Designing a minibinder against a Streptomyces DsbA family protein

This site on a DsbA family protein from Streptomyces poses a problem of mixed chemistry. Its helices expose phenylalanine, isoleucine and leucine side chains among acidic residues, with a lysine on a loop nearby. A binder has to cover the oily surface while accommodating charges that are costly to take out of water. All structures and binding outcomes here are computed, and none is measured.

Target sequence: MSDSSPVPPAAPVLDVWCDLQCSDCRSALDDLRALRARYGDRLELRLRHFPLEKHKHAFAAAQAAEEALEQGKGWAYAEAVLARVEELDRKGEPFLVGVAAELGLDAEEFDTALIDGRHILIVDADQAEGKAIGVTGTPTYVIDGQRLDGGKSQEGLRERAEEIVDRLLAGLDA

Starting binder, 76 residues: DELYDHLSGKIKIEVDGKEYIIYFVVANNRLYLRVAGEGQWLIIELEGPLTKDELDELAKEYAEEFVEEILEEENQ

Here is the predicted structure of the unmutated complex.
Amino acid sequence: MSDSSPVPPAAPVLDVWCDLQCSDCRSALDDLRALRARYGDRLELRLRHFPLEKHKHAFAAAQAAEEALEQGKGWAYAEAVLARVEELDRKGEPFLVGVAAELGLDAEEFDTALIDGRHILIVDADQAEGKAIGVTGTPTYVIDGQRLDGGKSQEGLRERAEEIVDRLLAGLDA
Amino acid sequence: DELYDHLSGKIKIEVDGKEYIIYFVVANNRLYLRVAGEGQWLIIELEGPLTKDELDELAKEYAEEFVEEILEEENQ
Repeated sequence: MSDSSPVPPAAPVLDVWCDLQCSDCRSALDDLRALRARYGDRLELRLRHFPLEKHKHAFAAAQAAEEALEQGKGWAYAEAVLARVEELDRKGEPFLVGVAAELGLDAEEFDTALIDGRHILIVDADQAEGKAIGVTGTPTYVIDGQRLDGGKSQEGLRERAEEIVDRLLAGLDA
Repeated sequence: DELYDHLSGKIKIEVDGKEYIIYFVVANNRLYLRVAGEGQWLIIELEGPLTKDELDELAKEYAEEFVEEILEEENQ
């Protein structure tokens, strides 16, 4: 007895190490849009939390993004927060709650999640893993075991990621 | 007295005649705390599990210090 149905290969995963209060991560939104347009379902983009200590709302924003993920809108939430990072700087938690409402999230569950710390361990585990693999700033892309960062500039970061993705996809297609 | 390495709690403190609600979480050998209405979390490393009374007192001490720092920044 055998199952002869082929299982399609898993899409490559690009980890995006991000601080949601980081203006450089805001600048990376164009990269994310371009990567989605180019690769569609053939590339998985995965948000990894790396809240920097200097950004006083980043830890709360990471927790908020995890709750949005539980409700099926993780990337939509993270991108909306990054696009308006100056409002996060100015308003803090009320802004995070407002974005959730704009996206139609369950407001009562969302508010509870910001208080009870249910996502703290996930955020801490991401940050610890990021440190262990050498992440020191955001955004940092990790794909195929290769860590890509732009130092003080993001110039060329998407193109470097695309070169790796193209190679991985060519291997799967062969 | 029961020792806690995982706990969620809420306390009220008063600083300069104003009342603040403090939420805290104990996990991962840390005390995570925030002032209601503020988006910033303060994270404190712990040496080990503590009793409920010890956690409430520690949370109060750190929260008072944190609120005082916030007020000082606002006056600058």

The binder presents a sheet to the site. Its Trp41 lies against target Phe59, Ala60, Gln63 and Ile120, while its Tyr32 meets target Phe59 and Ile120 and hydrogen-bonds to Asp124. Binder Tyr23, Val25 and Ile43 rest on target Ile115, Ile120 and Phe59, respectively. Binder Arg30 forms a salt bridge with target Asp124, as does binder Arg34 with target Glu93. Every mutation is in the binder, and each candidate is built from and compared with the current lead, initially this design.

1. With glutamate in place of Tyr23, glycine in place of Ala27 and aspartate in place of Glu38, predicted binding is greatly weakened. No reliable bound arrangement emerges. Putting a charge where a ring covers target Ile115 may be costly, and glycine may destabilize the second strand, but their effects cannot be separated. The starting design stays.

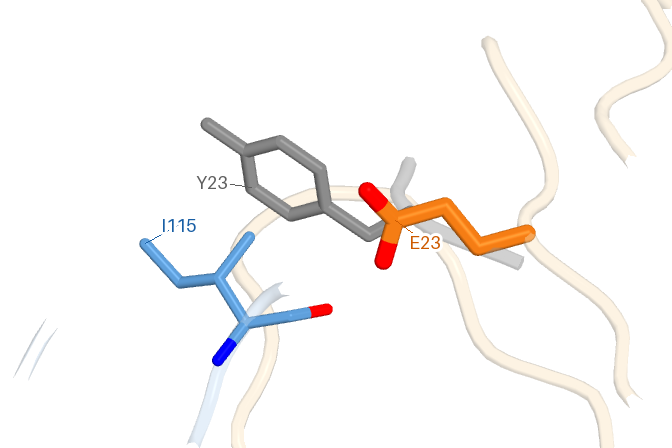
Glutamate (orange) in place of binder Tyr23 (gray), with target Ile115 in blue. Throughout, dashed lines are the polar contacts of just the one model drawn; some don't hold up in repeat predictions, and the text doesn't count them.

2. For phenylalanine in place of Tyr32, lysine in place of Gly37 and glutamine in place of Trp41, the computed verdict is strongly unfavorable. The binder's placement becomes uncertain. Phenylalanine lacks the hydroxyl that bonds to target Asp124, and glutamine lacks the broad ring that covers target Phe59 and Ile120. Either loss could matter, and the candidate is dropped.

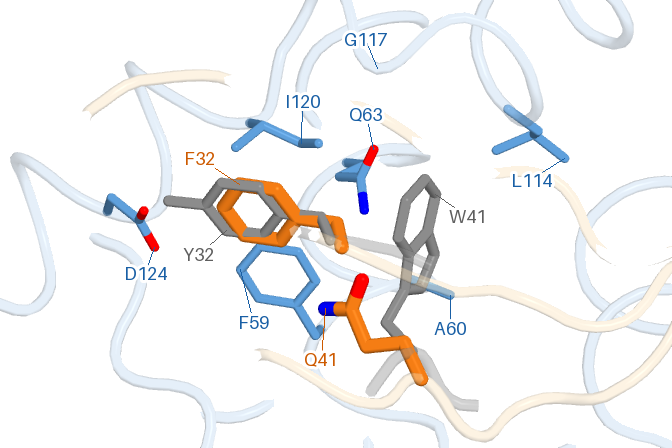
Glutamine in place of Trp41 and phenylalanine in place of Tyr32, overlaid on the earlier complex near target Phe59, Ile120 and Asp124.

3. Tyrosine in place of Glu38, glutamine in place of Gly39 and aspartate in place of Gln40 are predicted to weaken the interaction severely. In the current lead, Gly39 grazes target Lys56, His57, Ala60 and Glu93, so a side chain there may crowd them. Without a dependable structure for this candidate, that remains an inference. Nothing carries forward.

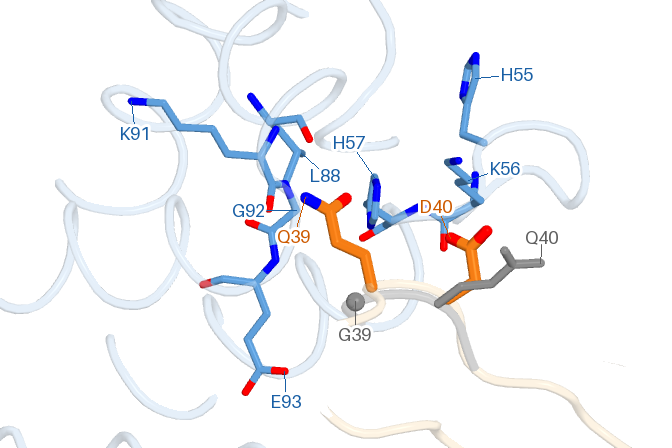
Glutamine in place of Gly39 and aspartate in place of Gln40, overlaid on the earlier complex near target Lys56, His57 and Glu93.

4. Built into the current lead, serine in place of Arg30 and threonine in place of Trp41 sharply loosen modelled binding. The candidate finds no clear seat and is set aside. Serine cannot supply the salt bridge to target Asp124, and threonine is probably too small to span the target surface from Phe59 to Ile120.

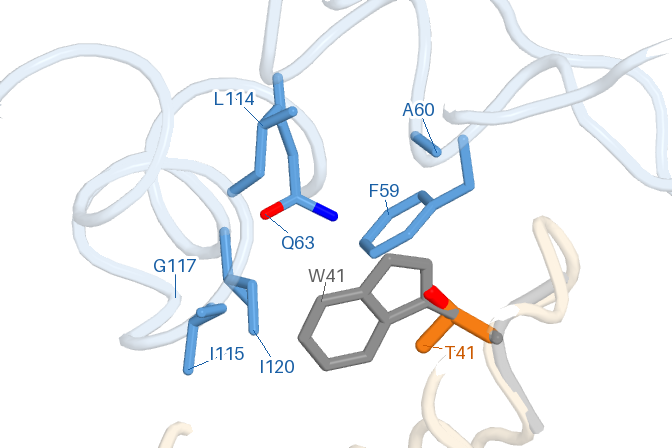
Threonine in place of Trp41, overlaid on the earlier complex near target Phe59, Ala60, Gln63 and Ile120.

5. With valine in place of Tyr23 and glutamate in place of Trp41, predicted binding falls far below the current lead, which stays. New contacts cannot be assigned. Valine may reach target Ile115 less well, while glutamate would bring a charge onto largely nonpolar surface around target Phe59 and Ile120.

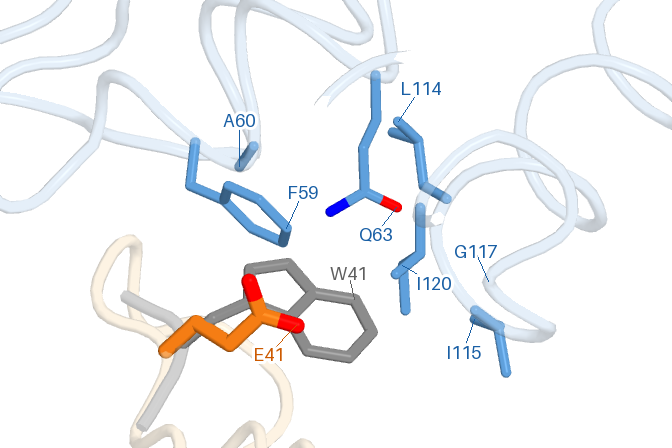
Glutamate in place of Trp41, overlaid on the earlier complex near target Phe59, Ala60, Gln63 and Ile120.

6. For leucine in place of Val25, histidine in place of Arg30 and asparagine in place of Glu38, the computed verdict is unfavorable. Leucine still meets target Ile120, and asparagine still only brushes target Glu93. Histidine, shorter than arginine and mostly neutral, loses the salt bridge to target Asp124, which is the likeliest cost. The current lead stands.

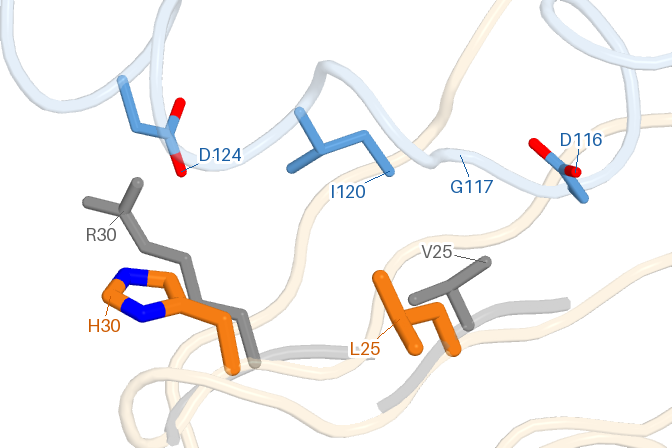
Leucine in place of Val25 and histidine in place of Arg30, with target Ile120 and Asp124.

7. Lysine in place of Arg30 and arginine in place of Gln40 are predicted to strengthen the interaction. Lysine keeps the salt bridge to target Asp124. Arginine lies along target Lys56 as glutamine does, although it brings like charges together. These contacts do not explain the gain. Both mutations enter the current lead.

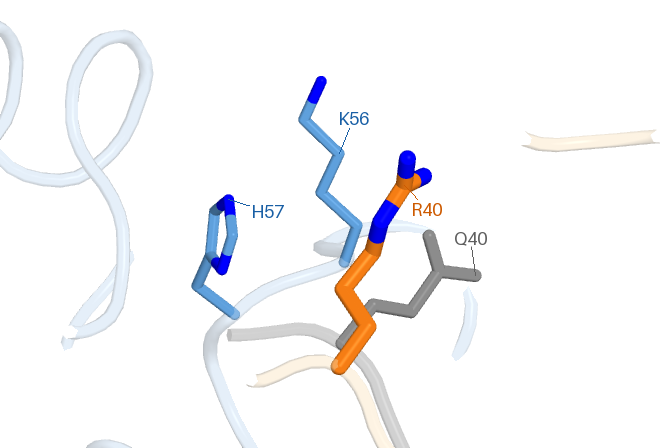
Arginine in place of Gln40, with target Lys56 and His57.

8. Introduced together, tyrosine in place of Arg40 and tyrosine in place of Glu73 greatly loosen modelled binding. Binder Tyr40 rests against target Lys56 and His57, while position 73 loses its faint contact with that lysine. Removing an acid near the lysine may hurt, but the contacts do not account for so large a drop. Neither mutation is kept.

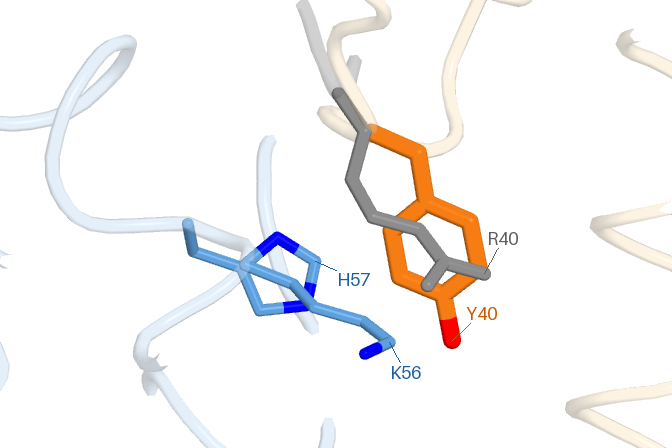
Tyrosine in place of Arg40, with target Lys56 and His57.

9. With phenylalanine in place of Val25 and valine in place of Ala27, predicted binding improves. The ring keeps the contact with target Ile120 and extends over Asp116 and Gly117. Valine settles against target Ile120 and Leu121, where alanine only skims the latter. Binder Arg34 also gains a hydrogen bond to the backbone of target Leu114. Fuller coverage of the hydrophobic patch plausibly explains the joint gain, and this candidate becomes the current lead.

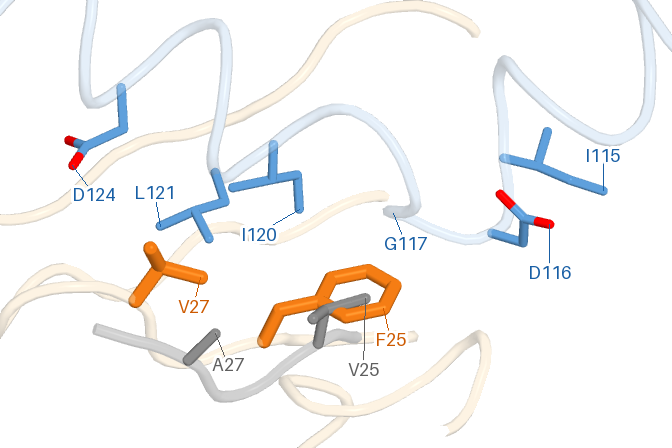
Phenylalanine in place of Val25 and valine in place of Ala27, with target Asp116, Gly117, Ile120 and Leu121.

10. For valine in place of Ile13 and methionine in place of Tyr23, the computed verdict is strongly unfavorable. No well-defined complex results. Neither residue holds a lasting target contact in the current lead, so contacts offer no explanation, though these strand positions may support the binder's own fold. Both mutations are discarded.

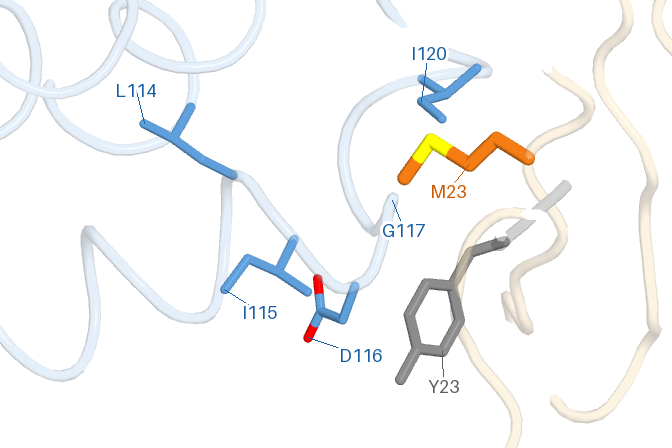
Methionine in place of Tyr23, with target Ile115, Asp116 and Ile120.

11. Lysine in place of Leu7 and lysine in place of Glu68 are predicted to weaken the interaction. These positions, in a loop and the helix respectively, have no consistent contact with the target before or after. Any effect is presumably indirect, perhaps through overall charge or internal packing. The current lead is unchanged.

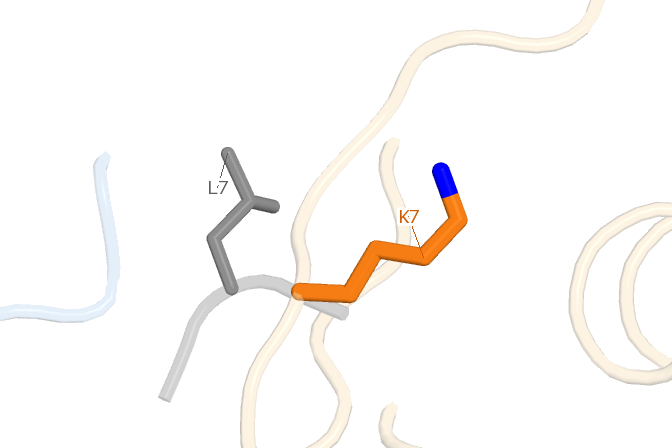
Lysine in place of Leu7, with no target residue near enough to draw.

12. Added to the current lead, aspartate in place of Gly9, methionine in place of Tyr23 and glutamate in place of Asp53 severely loosen modelled binding. Methionine now touches target Ile120, but the binder sits differently, and the other mutated positions remain unengaged. A new contact can evidently accompany a poorer overall fit. The candidate is dropped.

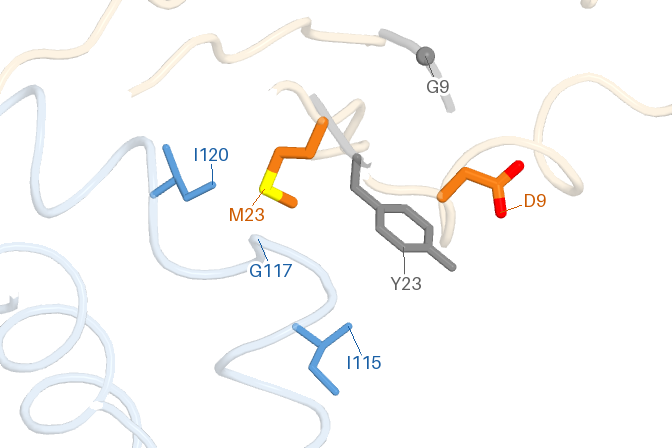
Methionine in place of Tyr23 and aspartate in place of Gly9, with target Ile115, Gly117 and Ile120.

13. With tryptophan in place of Val27 and tyrosine in place of Glu73, predicted binding is much weaker. The docking is unresolved. Tryptophan may be too bulky where valine fits against target Ile120 and Leu121. Tyrosine also removes the salt bridge that Glu73 makes with target Lys56 in the current lead. Neither mutation carries forward.

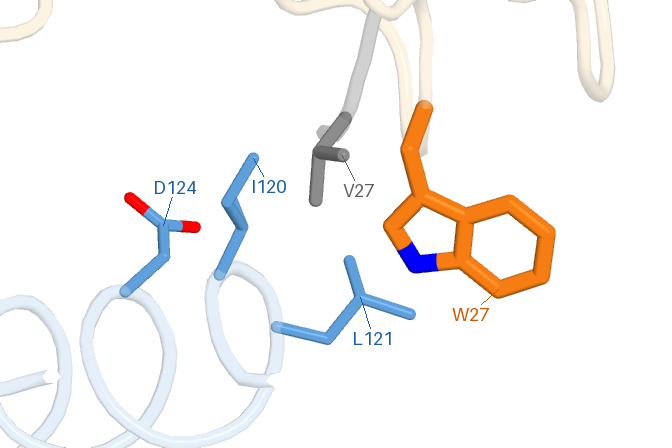
Tryptophan in place of Val27, with target Ile120, Leu121 and Asp124.

14. For glutamate in place of Tyr4, serine in place of Tyr32 and asparagine in place of Ile43, the computed verdict is heavily unfavorable. There is no trustworthy placement to inspect. Glutamate would face another acid, target Asp116, while the smaller polar residues probably uncover target Phe59 and forfeit the hydrogen bond to Asp124. The current lead stays.

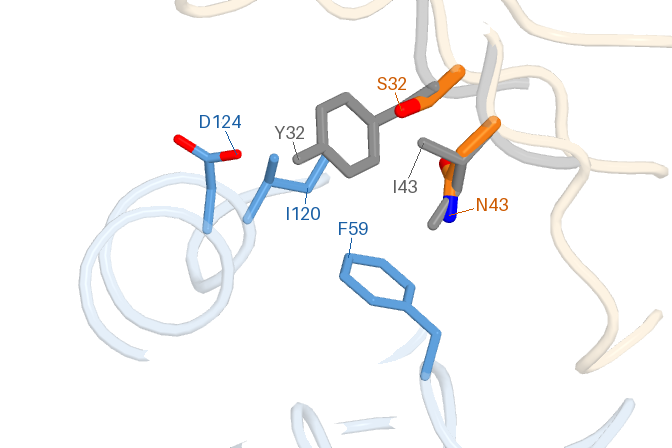
Serine in place of Tyr32 and asparagine in place of Ile43, overlaid on the earlier complex near target Phe59, Ile120 and Asp124.

15. Threonine in place of Phe25, asparagine in place of Val27 and glutamine in place of Lys30 are predicted to weaken the interaction greatly. The candidate has no settled orientation and is not kept. It gives up both nonpolar cover for target Ile120 and Leu121 and the charge paired with target Asp124, losses that may compound each other.

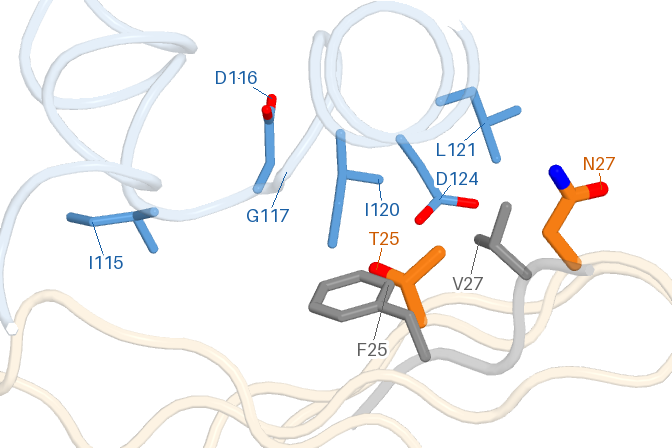
Threonine in place of Phe25 and asparagine in place of Val27, with target Gly117, Ile120 and Leu121.

16. Built into the current lead, histidine in place of Phe25 and glutamine in place of Arg40 sharply loosen modelled binding. Both keep their neighbors, and histidine adds a hydrogen bond to the backbone of target Ile115. However, binder Val27 loses its packing against target Ile120, as does binder Arg34 against target Ile115. The added bond apparently cannot repay those losses, and the candidate is set aside.

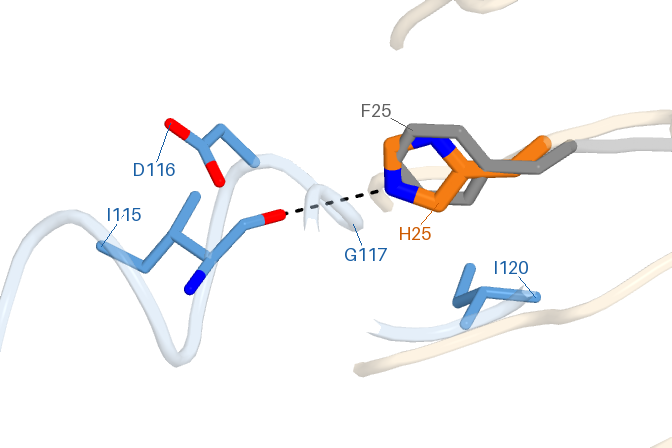
Histidine in place of Phe25, with target Ile115, Asp116, Gly117 and Ile120.

17. With methionine in place of Leu3 and valine in place of Trp41, predicted binding falls steeply. Valine still meets target Phe59 and Ile120 but misses Ala60 and Gln63. The binder shifts: its Met3 and Tyr32 reach target Leu121, while its Phe25 leaves target Asp116 and Gly117 and its Val27 leaves target Ile120. This suggests that position 41 needs breadth as well as hydrophobicity. The current lead stands.

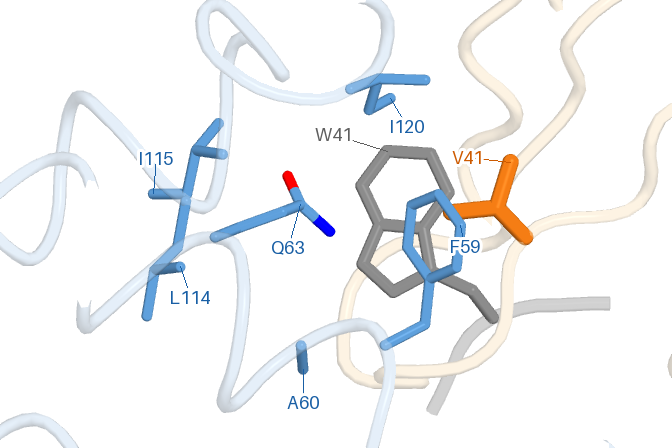
Valine in place of Trp41, with target Phe59, Ala60, Gln63 and Ile120.

18. For threonine in place of Ile21, leucine in place of Asn29 and glutamate in place of Gly37, the computed verdict is favorable. Position 21 is on the second strand and the others are in loops, and none steadily engages the target before or after. Binder Arg40 loses its contact with target His57. The contacts leave the gain unexplained, and all three mutations carry forward.

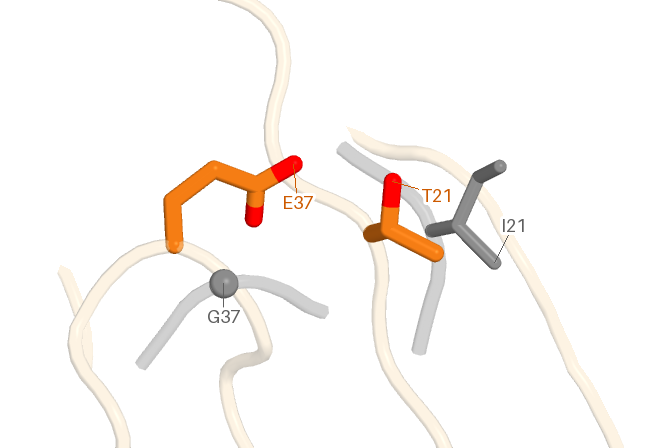
Threonine in place of Ile21 and glutamate in place of Gly37, with no target residue near enough to draw.

Candidate 18, which also carries the mutations of candidates 7 and 9, is the best design overall. It is predicted to bind far better than the start, through a well-defined interface.

Final sequence: DELYDHLSGKIKIEVDGKEYTIYFFVVNLKLYLRVAEEGRWLIIELEGPLTKDELDELAKEYAEEFVEEILEEENQ

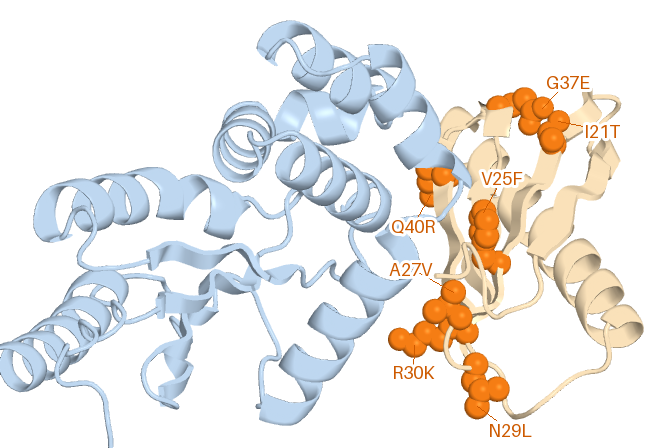
The whole final complex, with the target pale blue, the binder pale orange and side chains that differ from the start as orange spheres.

The predictions favor a broad hydrophobic face over target Phe59, Ile120 and Leu121. On the binder, that means a large aromatic at Trp41, a ring with a hydroxyl at Tyr32, a nonpolar ring at Phe25, and compact aliphatic side chains at Val27 and Ile43. Around this face they favor complementary polar groups. Target Asp124 takes a salt bridge from binder Lys30 and hydrogen bonds from binder Tyr32 and Asn28. Binder Arg34 pairs with target Glu93, and binder Glu73 with target Lys56, beside which binder Arg40 is tolerated.

The predictions disfavor candidates with smaller or polar residues at binder position 41, polar residues at 25, a neutral residue at 30, tyrosine at 73, or glycine, asparagine or tryptophan at 27. Binder Tyr23 also seems worth retaining, since every candidate that replaces it fares much worse. Because all mutations come in groups, each of these preferences is an inference about its position.